Biochemist: The target is the YdhG-like domain-containing protein from Faecalicatena contorta.

Target sequence: MWKCPRCGREFKNTNQDHYCGEINTIDEYIANQPAEVQPLLQSVRETIHAAAPDAAEKISWQMPTFWQGENIVHFAAFKKHIGLFPGGEAVGVFADRLEGYKTSKGTIQFPLEKPIDHNMIADIVRWRVEQAKGGKSTFSEPVKRERYAMPDFMAAALDKTNLWESYRARPPYQQNDYIGWITRGRQEETRQKRLVQMLEELQAGDAYMGMAYNAKGRE

Starting minibinder: QDPDESAEELFAEALGDFNSKDQEELEKIYKALKSEKATLSDIKKLMNSPDLIKVLKSKPSLELIKLLLKMFKDSSKQILKKVEAVFKFVEKLQ

Computed backbone of the complex, before any changes:
């Protein structure tokens, strides 16, 4: 006889698969997860909150959920990954950036063995919020991301390193995101470290903002 | 073996086939299935909702309900009767 430590229901088999029914808040959900994933879940929660600051937290389908007029996104911990559930339109819109991720029509798997791409989660959530506000059609058009002008200091760095061809060969979203990421550095040292990282990734051709397109992850 | 894809994980993936509004309609059934207070009569009344019937006629809804059957397989007899009634109703809508 095994009693589920989360819901208190009794079953014949240890660790019996069942739908646990006692969780009402994201705090309670996270507290019931293995200790080693709790900080990760909190960081994902904070990323979603920052991207959807007017959304309410709730539990839907036994998963952490952010709601703003409708369910914007769910997320949950599974044995080997964090699942993000933004819906099929979001998965479709972000398909190019999701290359290398395991996905279904409306789900994205973020492996626990790799760093979480918080920028992608934030962009997806921001897109979902705008979709929910737009009201015309769920399939009318993707929400356009902020477009950044190429700063003189980045252009100069690309000139000096002869990496313009490598930069322009990247998908348009990567080109734009590099600019946004580097310029958001509040301190000059941070901006320079990010610039150096971009140049190294362009030179090596096997990473994007620390995300591995290969098996190893960071370089 | 499938230790990485529990019935709960498969259900969550199948749920992704539905838009947010349809998920909210379907969740009405899920909440009623889990409720100790909701009777079989309450389930039948809920299943007569036009908005919910519209969602339940969709091809993915039958597959989602099959996964619910698996998730609730070890539940009380009262819960199992509710889940089976939902399954039979959705099956007929196909």
């Amino acid at each position: 006889m095994w009693k589920c430590p989360r819901c208190g229901r009794e079953f014949k088999n240890t660790n019996q698969d069942h739908y646990c029914g006692e969780i009402n808040t994201i705090d309670e959900y996270i507290a019931n997860q293995p200790a080693e994933v709790q900080p990760l879940l909190q960081s994902v929660r904070e990323t979603i909150h920052a991207a959807a600051p007017d959304a309410a937290e709730k539990i839907s389908w036994q998963m952490p959920t952010f709601w703003q007029g409708e369910n914007i996104v769910h997320f949950a911990a599974f044995k080997k990954h964090i699942g993000l559930f933004p819906g099929g339109e979001a998965v479709g819109v972000f398909a190019d950036r999701l290359e290398g991720y395991k996905t279904s029509k409306g789900t994205i798997q973020f492996p626990l063995e790799k760093p979480i791409d918080h920028n992608m989660i934030a962009d997806i959530v921001r897109w979902r919020v705008e979709q929910a506000k737009g009201g015309k059609s769920t399939f009318s058009e993707p929400v356009k991301r902020e477009r950044y002008a190429m700063p003189d200091f980045m252009a100069a760095a690309l000139d000096k390193t002869n990496l313009w061809e490598s930069y322009r060969a990247r998908p348009p979203y990567q080109q734009n995101d590099y600019i946004g990421w580097i310029t958001r550095g509040r301190q000059e040292e941070t901006r320079q470290k990010r610039l150096v990282q971009m140049l190294e990734e362009l030179q090596a051709g096997d990473a994007y903002m620390g995300m591995a397109y290969n098996a190893k992850g960071r370089e | 073996q499938d230790p990485d894809e529990s019935a709960e994980e498969l259900f969550a993936e199948a749920l992704g086939d539905f838009n947010s509004k349809d998920q909210e309609e379907l969740e009405k059934i899920y909440k009623a299935l889990k409720s100790e207070k909701a009777t079989l009569s309450d389930i039948k009344k809920l299943m007569n909702s036009p908005d919910l019937i519209k969602v339940l006629k969709s091809k993915p809804s039958l597959e989602l309900i099959k996964l619910l059957l698996k998730m609730f397989k070890d539940s009380s007899k009262q819960i199992l009767k509710k889940v089976e009634a939902v399954f039979k109703f959705v099956e007929k809508l196909q």

Structural biologist: Every structure and binding outcome here is a computational prediction, and none comes from an assay.

Biochemist: What happens when the binder's Glu9, in helix 1, goes to Gln?

Structural biologist: Predicted binding is improved, making this the running best. Glu9 lies against the target's Phe78; the similarly sized, neutral Gln keeps that contact and also reaches His81. The binder's Tyr30 gains a hydrogen bond to target Gln62 too, so the benefit may not be purely local.

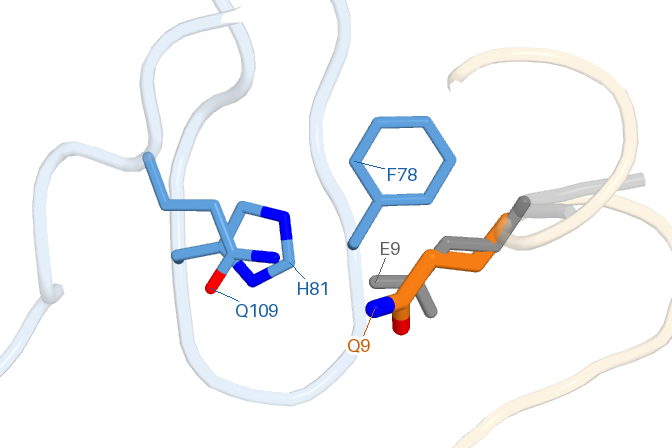
Glu9 to Gln near target Phe78, His81 and Gln109, with the old side chain gray, the new one orange and target residues blue. The close-ups each come from a single predicted structure, whose polar contacts are dashed; the description keeps to bonds found in a majority of the models.

Biochemist: And Ser20 to Gly, in helix 2?

Structural biologist: Predicted affinity is lower, so Ser stays. It touches the target's Glu70 and hydrogen-bonds to the Asn71 backbone, whereas Gly hardly reaches either. The binder shifts, and its Asp4 loses salt bridges to target Lys79 and Lys80. Those losses probably contribute together.

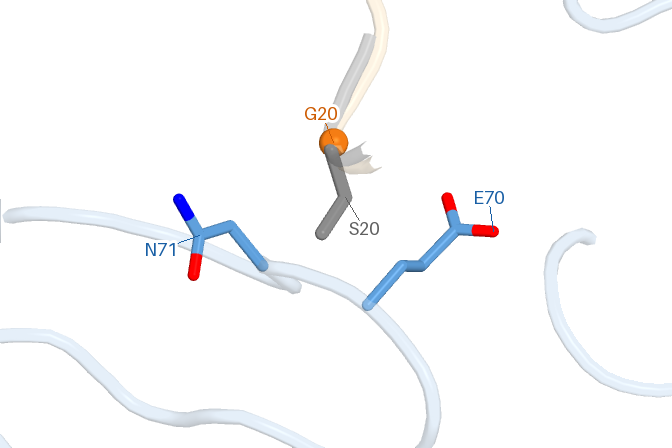
Ser20 to Gly by target Glu70 and Asn71, with the old binder overlaid on the new pose.

Biochemist: What about Lys34 to Ile, further along that helix?

Structural biologist: Predicted binding is essentially unchanged, and Lys is kept. The side chain trades the target's Gln62 for Tyr19. Binder Glu36 gains a salt bridge to target Arg9 while Tyr30 loses its hydrogen bond, so the changes may cancel.

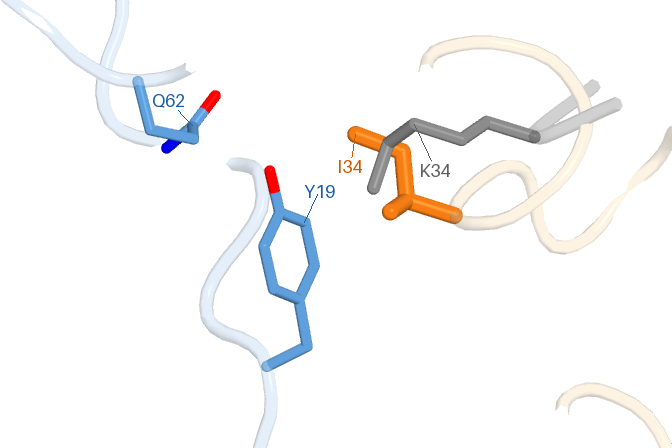
Lys34 to Ile, with target Tyr19 and Gln62.

Biochemist: Glu13 to Pro, in helix 1?

Structural biologist: That is predicted to destabilize the complex and is dropped. Glu13 rests on the target's Thr107 and hydrogen-bonds to Gln109. Pro only grazes this surface, and the binder moves, losing Asp4's salt bridges. The missing polar reach is a likely cause.

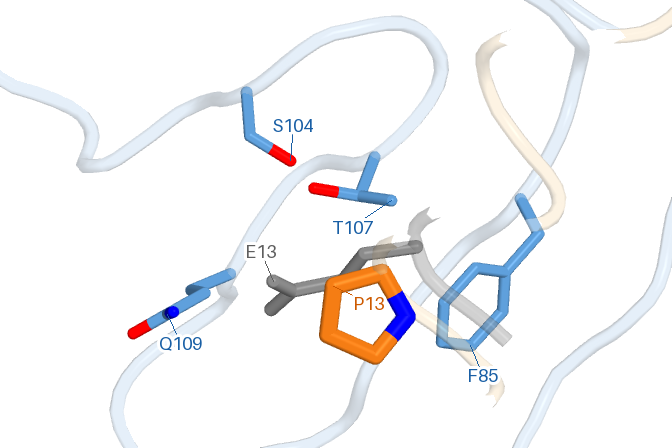
Glu13 to Pro among target Phe85, Ser104, Thr107 and Gln109.

Biochemist: How does Asp17 to Glu, in the same helix, fare?

Structural biologist: Predicted affinity is about the same, so Asp remains. Both acids lie against Lys105 in a target loop. The longer Glu adds a salt bridge to it in a shifted pose, with no evident net benefit.

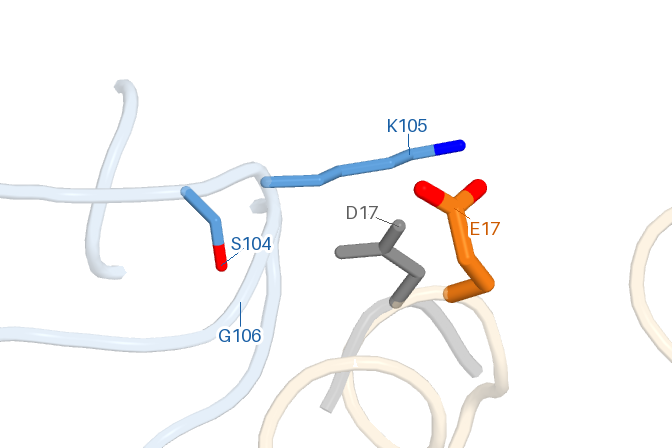
Asp17 to Glu beside target Ser104, Lys105 and Gly106.

Biochemist: And Glu13 to Ala?

Structural biologist: Predicted binding is greatly reduced, and Glu stays. Ala also loses the hydrogen bond to target Gln109 and most contact with Thr107, and the pose shifts. Since Ala suits helices, proline's backbone strain is unlikely to be the whole story at this position. The contacts don't explain why Ala fares worse.

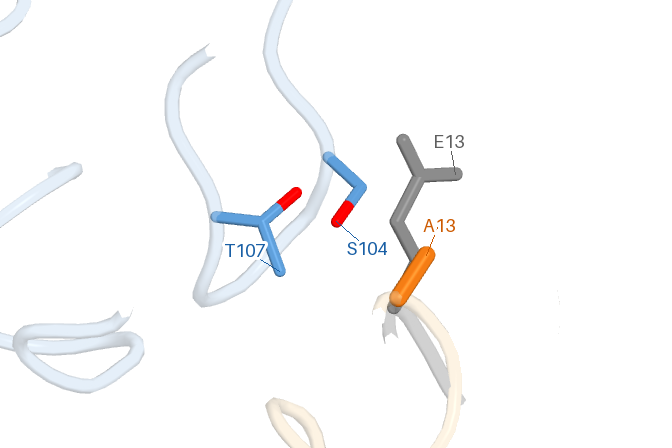
Glu13 to Ala near target Ser104 and Thr107, with the old binder overlaid on the new pose.

Biochemist: Take Ala12 to Tyr, Glu13 to His and Gly16 to Phe in helix 1, with Ile65 to Ala in helix 5.

Structural biologist: Together they are predicted to stabilize the complex, giving a new running best. Ala12 touches the target's Phe78 and Phe85; Tyr spans Trp61, Met63 and Phe78 and hydrogen-bonds to the Trp61 backbone. His13 hydrogen-bonds to target His81 and Thr107 and lies against Phe85 and Gln109. Where Gly16 offers almost nothing, Phe meets Trp61, Met63, His74 and Phe85. Position 65 has no lasting target contact either way.

In the shifted pose, binder Asp17 gains hydrogen bonds, while Ser20, Gln23 and Tyr30 lose theirs. The rings plausibly cover a hydrophobic surface better, but no single substitution can be credited.

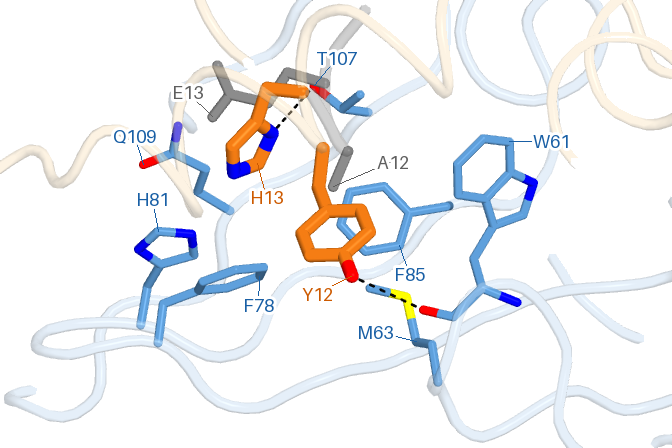
Glu13 to His and Ala12 to Tyr, with target Trp61, Met63, Phe78, His81, Phe85, Thr107 and Gln109.

Biochemist: What does Glu8 to Arg, in helix 1, do?

Structural biologist: It lowers predicted affinity and is set aside. Glu8 forms a salt bridge with the target's Arg6, while Arg settles on Phe78 instead. The binder shifts, separating Asp4 from target Lys80 and breaking His13's bond to His81. Reversing the charge near an arginine may be responsible.

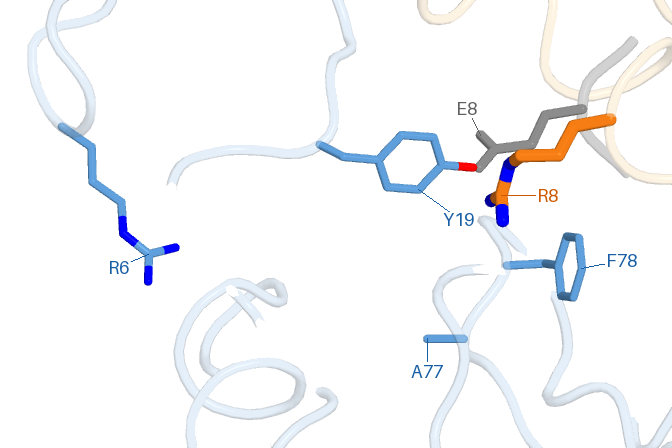
Glu8 to Arg, with target Arg6, Tyr19, Ala77 and Phe78.

Biochemist: Consider Asp17 to Tyr, Leu26 to Val, Tyr30 to Glu and Glu36 to Tyr.

Structural biologist: Predicted binding is sharply reduced, and none is adopted. No reliable pose emerges, so the new contacts are unknown. In the running best, Asp17 hydrogen-bonds to the target's Ser104–Gly106 loop, helix 2's Leu26 and Tyr30 flank Trp61, and Glu36, in a loop, touches Tyr19. Less hydrophobic cover for Trp61 is one possible cause.

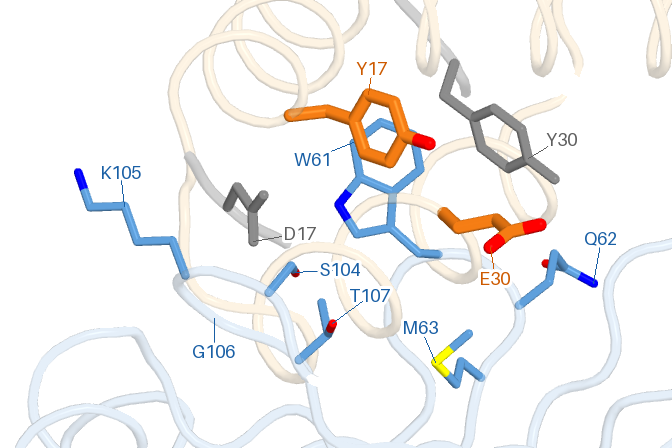
Asp17 to Tyr and Tyr30 to Glu, overlaid on the earlier pose near target Trp61–Met63 and Ser104–Thr107.

Biochemist: What about Tyr12 to Ala, His13 to Lys, Asp17 to Ala and Ser49 to Glu?

Structural biologist: This variant is predicted to destabilize the complex severely and is discarded. Its placement is also too uncertain to interpret. It replaces helix 1 side chains that hydrogen-bond to the target's Trp61, His81 and Ser104, which seems likelier to matter than Ser49, a loop residue with no stable target contact.

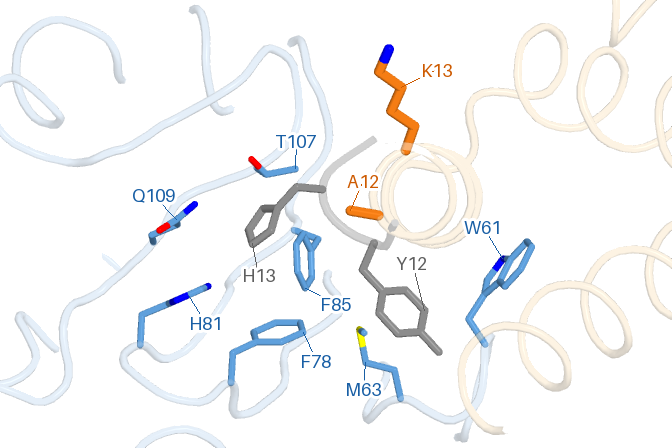
His13 to Lys and Tyr12 to Ala, overlaid on the earlier pose near target Trp61, Phe78, His81 and Thr107.

Biochemist: And Asp4 to Lys, His13 to Lys, Tyr30 to Leu and Leu33 to Ile?

Structural biologist: Predicted affinity is much lower, so the running best stands. Asp4, in the opening loop, pairs with the target's Lys79 and Lys80; Lys makes no lasting contact, perhaps through repulsion. Lys13 gives up histidine's hydrogen bonds and touches only Ser104. Leu30 keeps target Trp61 but loses Gln62, and Ile33, in helix 2, loses a faint contact with Tyr19. Their individual costs can't be separated.

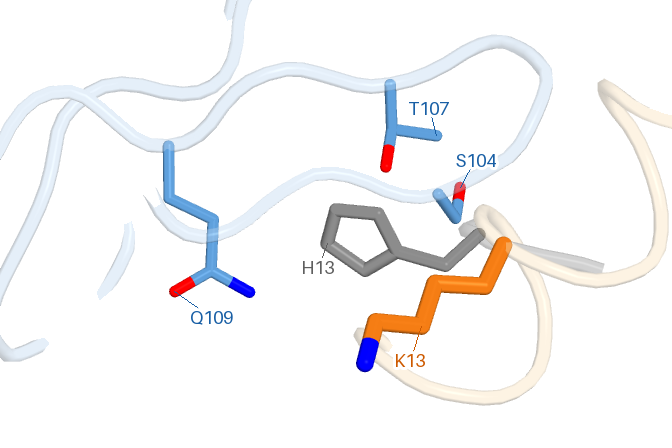
His13 to Lys near target Ser104, Thr107 and Gln109, with the old binder overlaid on the new pose.

Biochemist: How about Tyr30 to Phe?

Structural biologist: Predicted binding is improved, and this becomes the running best. Both rings sit against the target's Trp61 and Gln62, so the contacts don't explain the gain. Tyr's hydroxyl no longer has its bond to Gln62, and removing it may avoid burying an unpartnered polar group.

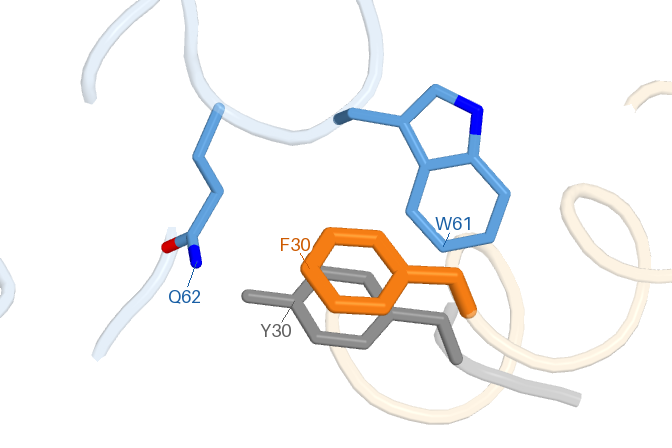
Tyr30 to Phe against target Trp61 and Gln62.

Biochemist: Take Gln9 to Met, Tyr12 to Lys, Glu27 to Asn and Phe72 to Glu.

Structural biologist: Predicted affinity is far lower, and all are dropped. Met9 retains the target's Phe78 and His81, but Lys12 loses Trp61 and brings a charge among Met63, Phe78 and Phe85. In helix 2, Asn27 still touches Trp61 but lacks Glu's hydrogen bonds to its backbone and to Ser60. Position 72, in helix 5, only brushes the target either way. A looser hold around Trp61 is a plausible cause.

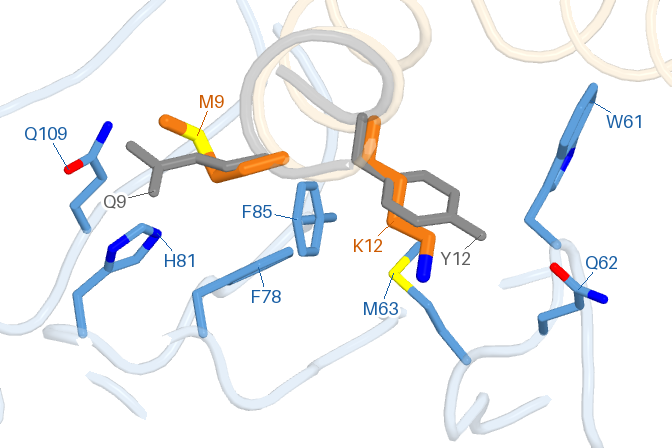
Tyr12 to Lys and Gln9 to Met, with target Trp61, Met63, Phe78, His81 and Phe85.

Biochemist: What happens with Asp4 to Glu, His13 to Arg, Phe30 to Leu and Leu33 to Ile?

Structural biologist: They are predicted to destabilize the complex strongly, so none carries forward. Glu4 pairs with target Lys80 but loses Lys79. Arg13 touches only Ser104, abandoning histidine's bonds, here to His81 and Gln109. Leu30 loses Gln62, and position 33 loses a backbone hydrogen bond to Tyr19. Long basic side chains may fit position 13 poorly, though no variant tests one alone.

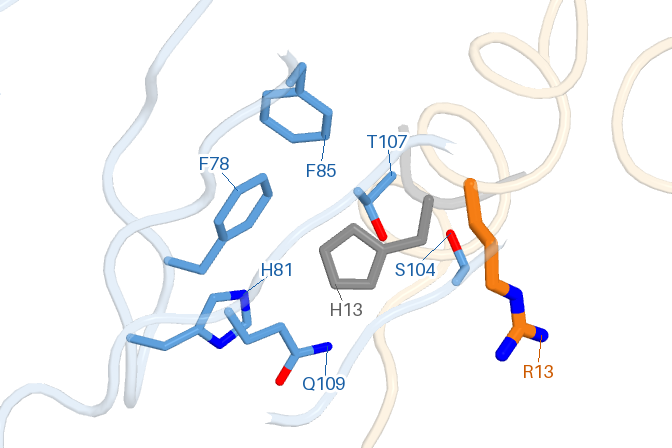
His13 to Arg, with target Phe78, His81, Phe85, Ser104, Thr107 and Gln109.

Biochemist: And Tyr12 to Phe, Glu27 to Phe, Ser35 to Lys and Glu36 to Asp?

Structural biologist: Predicted binding is greatly reduced, leaving the running best in place. Phe12 and Phe27 both touch the target's Trp61, but neither side chain can hydrogen-bond to its backbone as before. Phe12 also loses Phe78, and loop residues 35 and 36 both let go of Tyr19. This suggests that hydrophobic contact can't replace those polar links, although the substitutions are confounded.

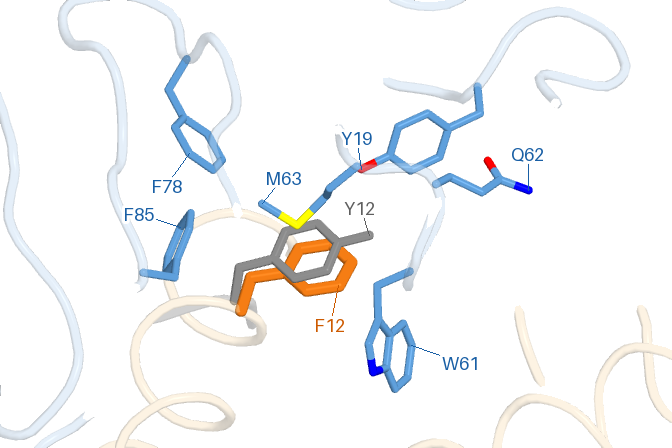
Tyr12 to Phe, with target Tyr19, Trp61, Gln62, Met63, Phe78 and Phe85.

Biochemist: What about Asp17 to Ala by itself?

Structural biologist: Predicted affinity is lower, so Asp is retained. Ala still touches the target's Lys105 but loses the hydrogen bonds to Ser104 and the Lys105 and Gly106 backbone, and the binder shifts. Given that Glu is tolerated earlier, this loop seems to prefer a carboxylate.

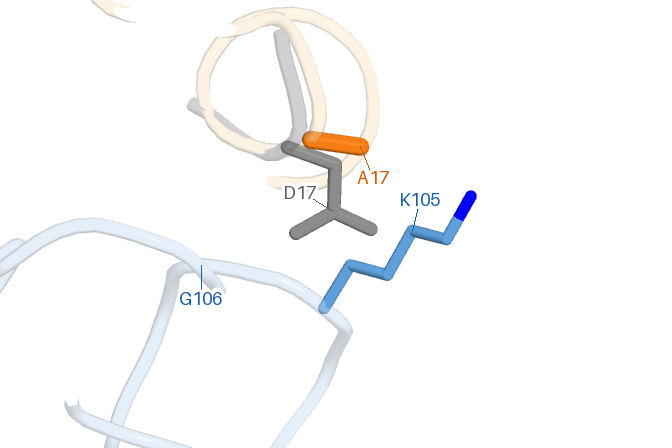
Asp17 to Ala near target Lys105 and Gly106, with the old binder overlaid on the new pose.

Biochemist: And Gln9 to Glu?

Structural biologist: Predicted binding is about unchanged, and Gln stays. Glu keeps the target's Phe78 and exchanges the His81 contact for a hydrogen bond to the Lys79 backbone. Glutamine's earlier advantage apparently depends on its surroundings.

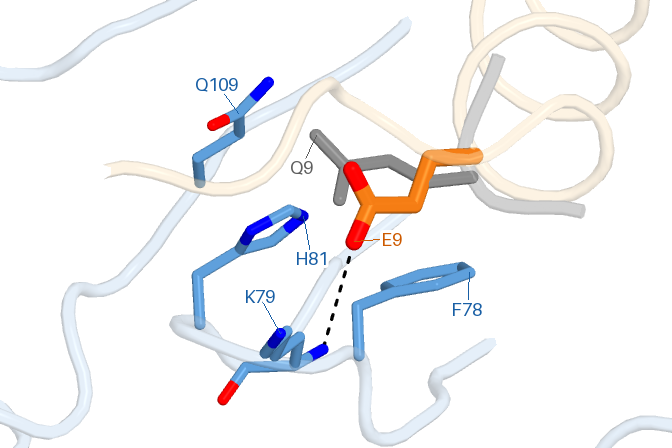
Gln9 to Glu, with target Phe78, Lys79, His81 and Gln109.

Biochemist: Which design is best overall?

Structural biologist: The one carrying Gln9, Tyr12, His13, Phe16, Phe30 and Ala65. Its predicted affinity is far higher than the starting design's, and its interface is modelled with confidence.

Final sequence: QDPDESAEQLFYHALFDFNSKDQEELEKIFKALKSEKATLSDIKKLMNSPDLIKVLKSKPSLELAKLLLKMFKDSSKQILKKVEAVFKFVEKLQ

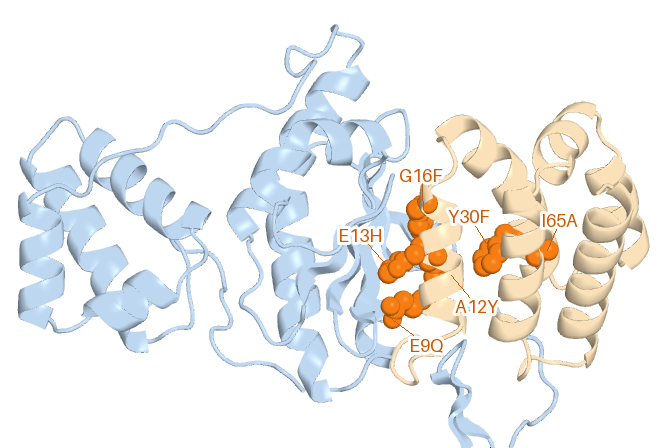
The final complex, with the target pale blue, the binder pale orange and side chains that differ from the start as orange spheres.

Biochemist: So what does this target want from a binder?

Structural biologist: The predictions favor enclosing the target's Trp61 with binder Phe11, Tyr12, Leu15, Phe16, Leu26 and Phe30. The rings at 12 and 16 also cover neighboring strand residues, including Met63, Phe78 and Phe85. Polar partners complete the fit: Tyr12 and Glu27 for the Trp61 backbone, His13 for His81 and Gln109, and an acid at 17 for the Ser104–Gly106 loop. Binder Asp4 and Glu8 suit nearby basic residues, while position 9 accepts Gln or Glu.

Single substitutions argue against Ala or Pro at 13, Ala at 17, Arg at 8 and, in the earlier pose, Gly at 20. Combined variants caution, less certainly, against basic residues at 4, 12 or 13, losing the ring at 30, and removing the hydrogen-bonding groups at 12 and 27.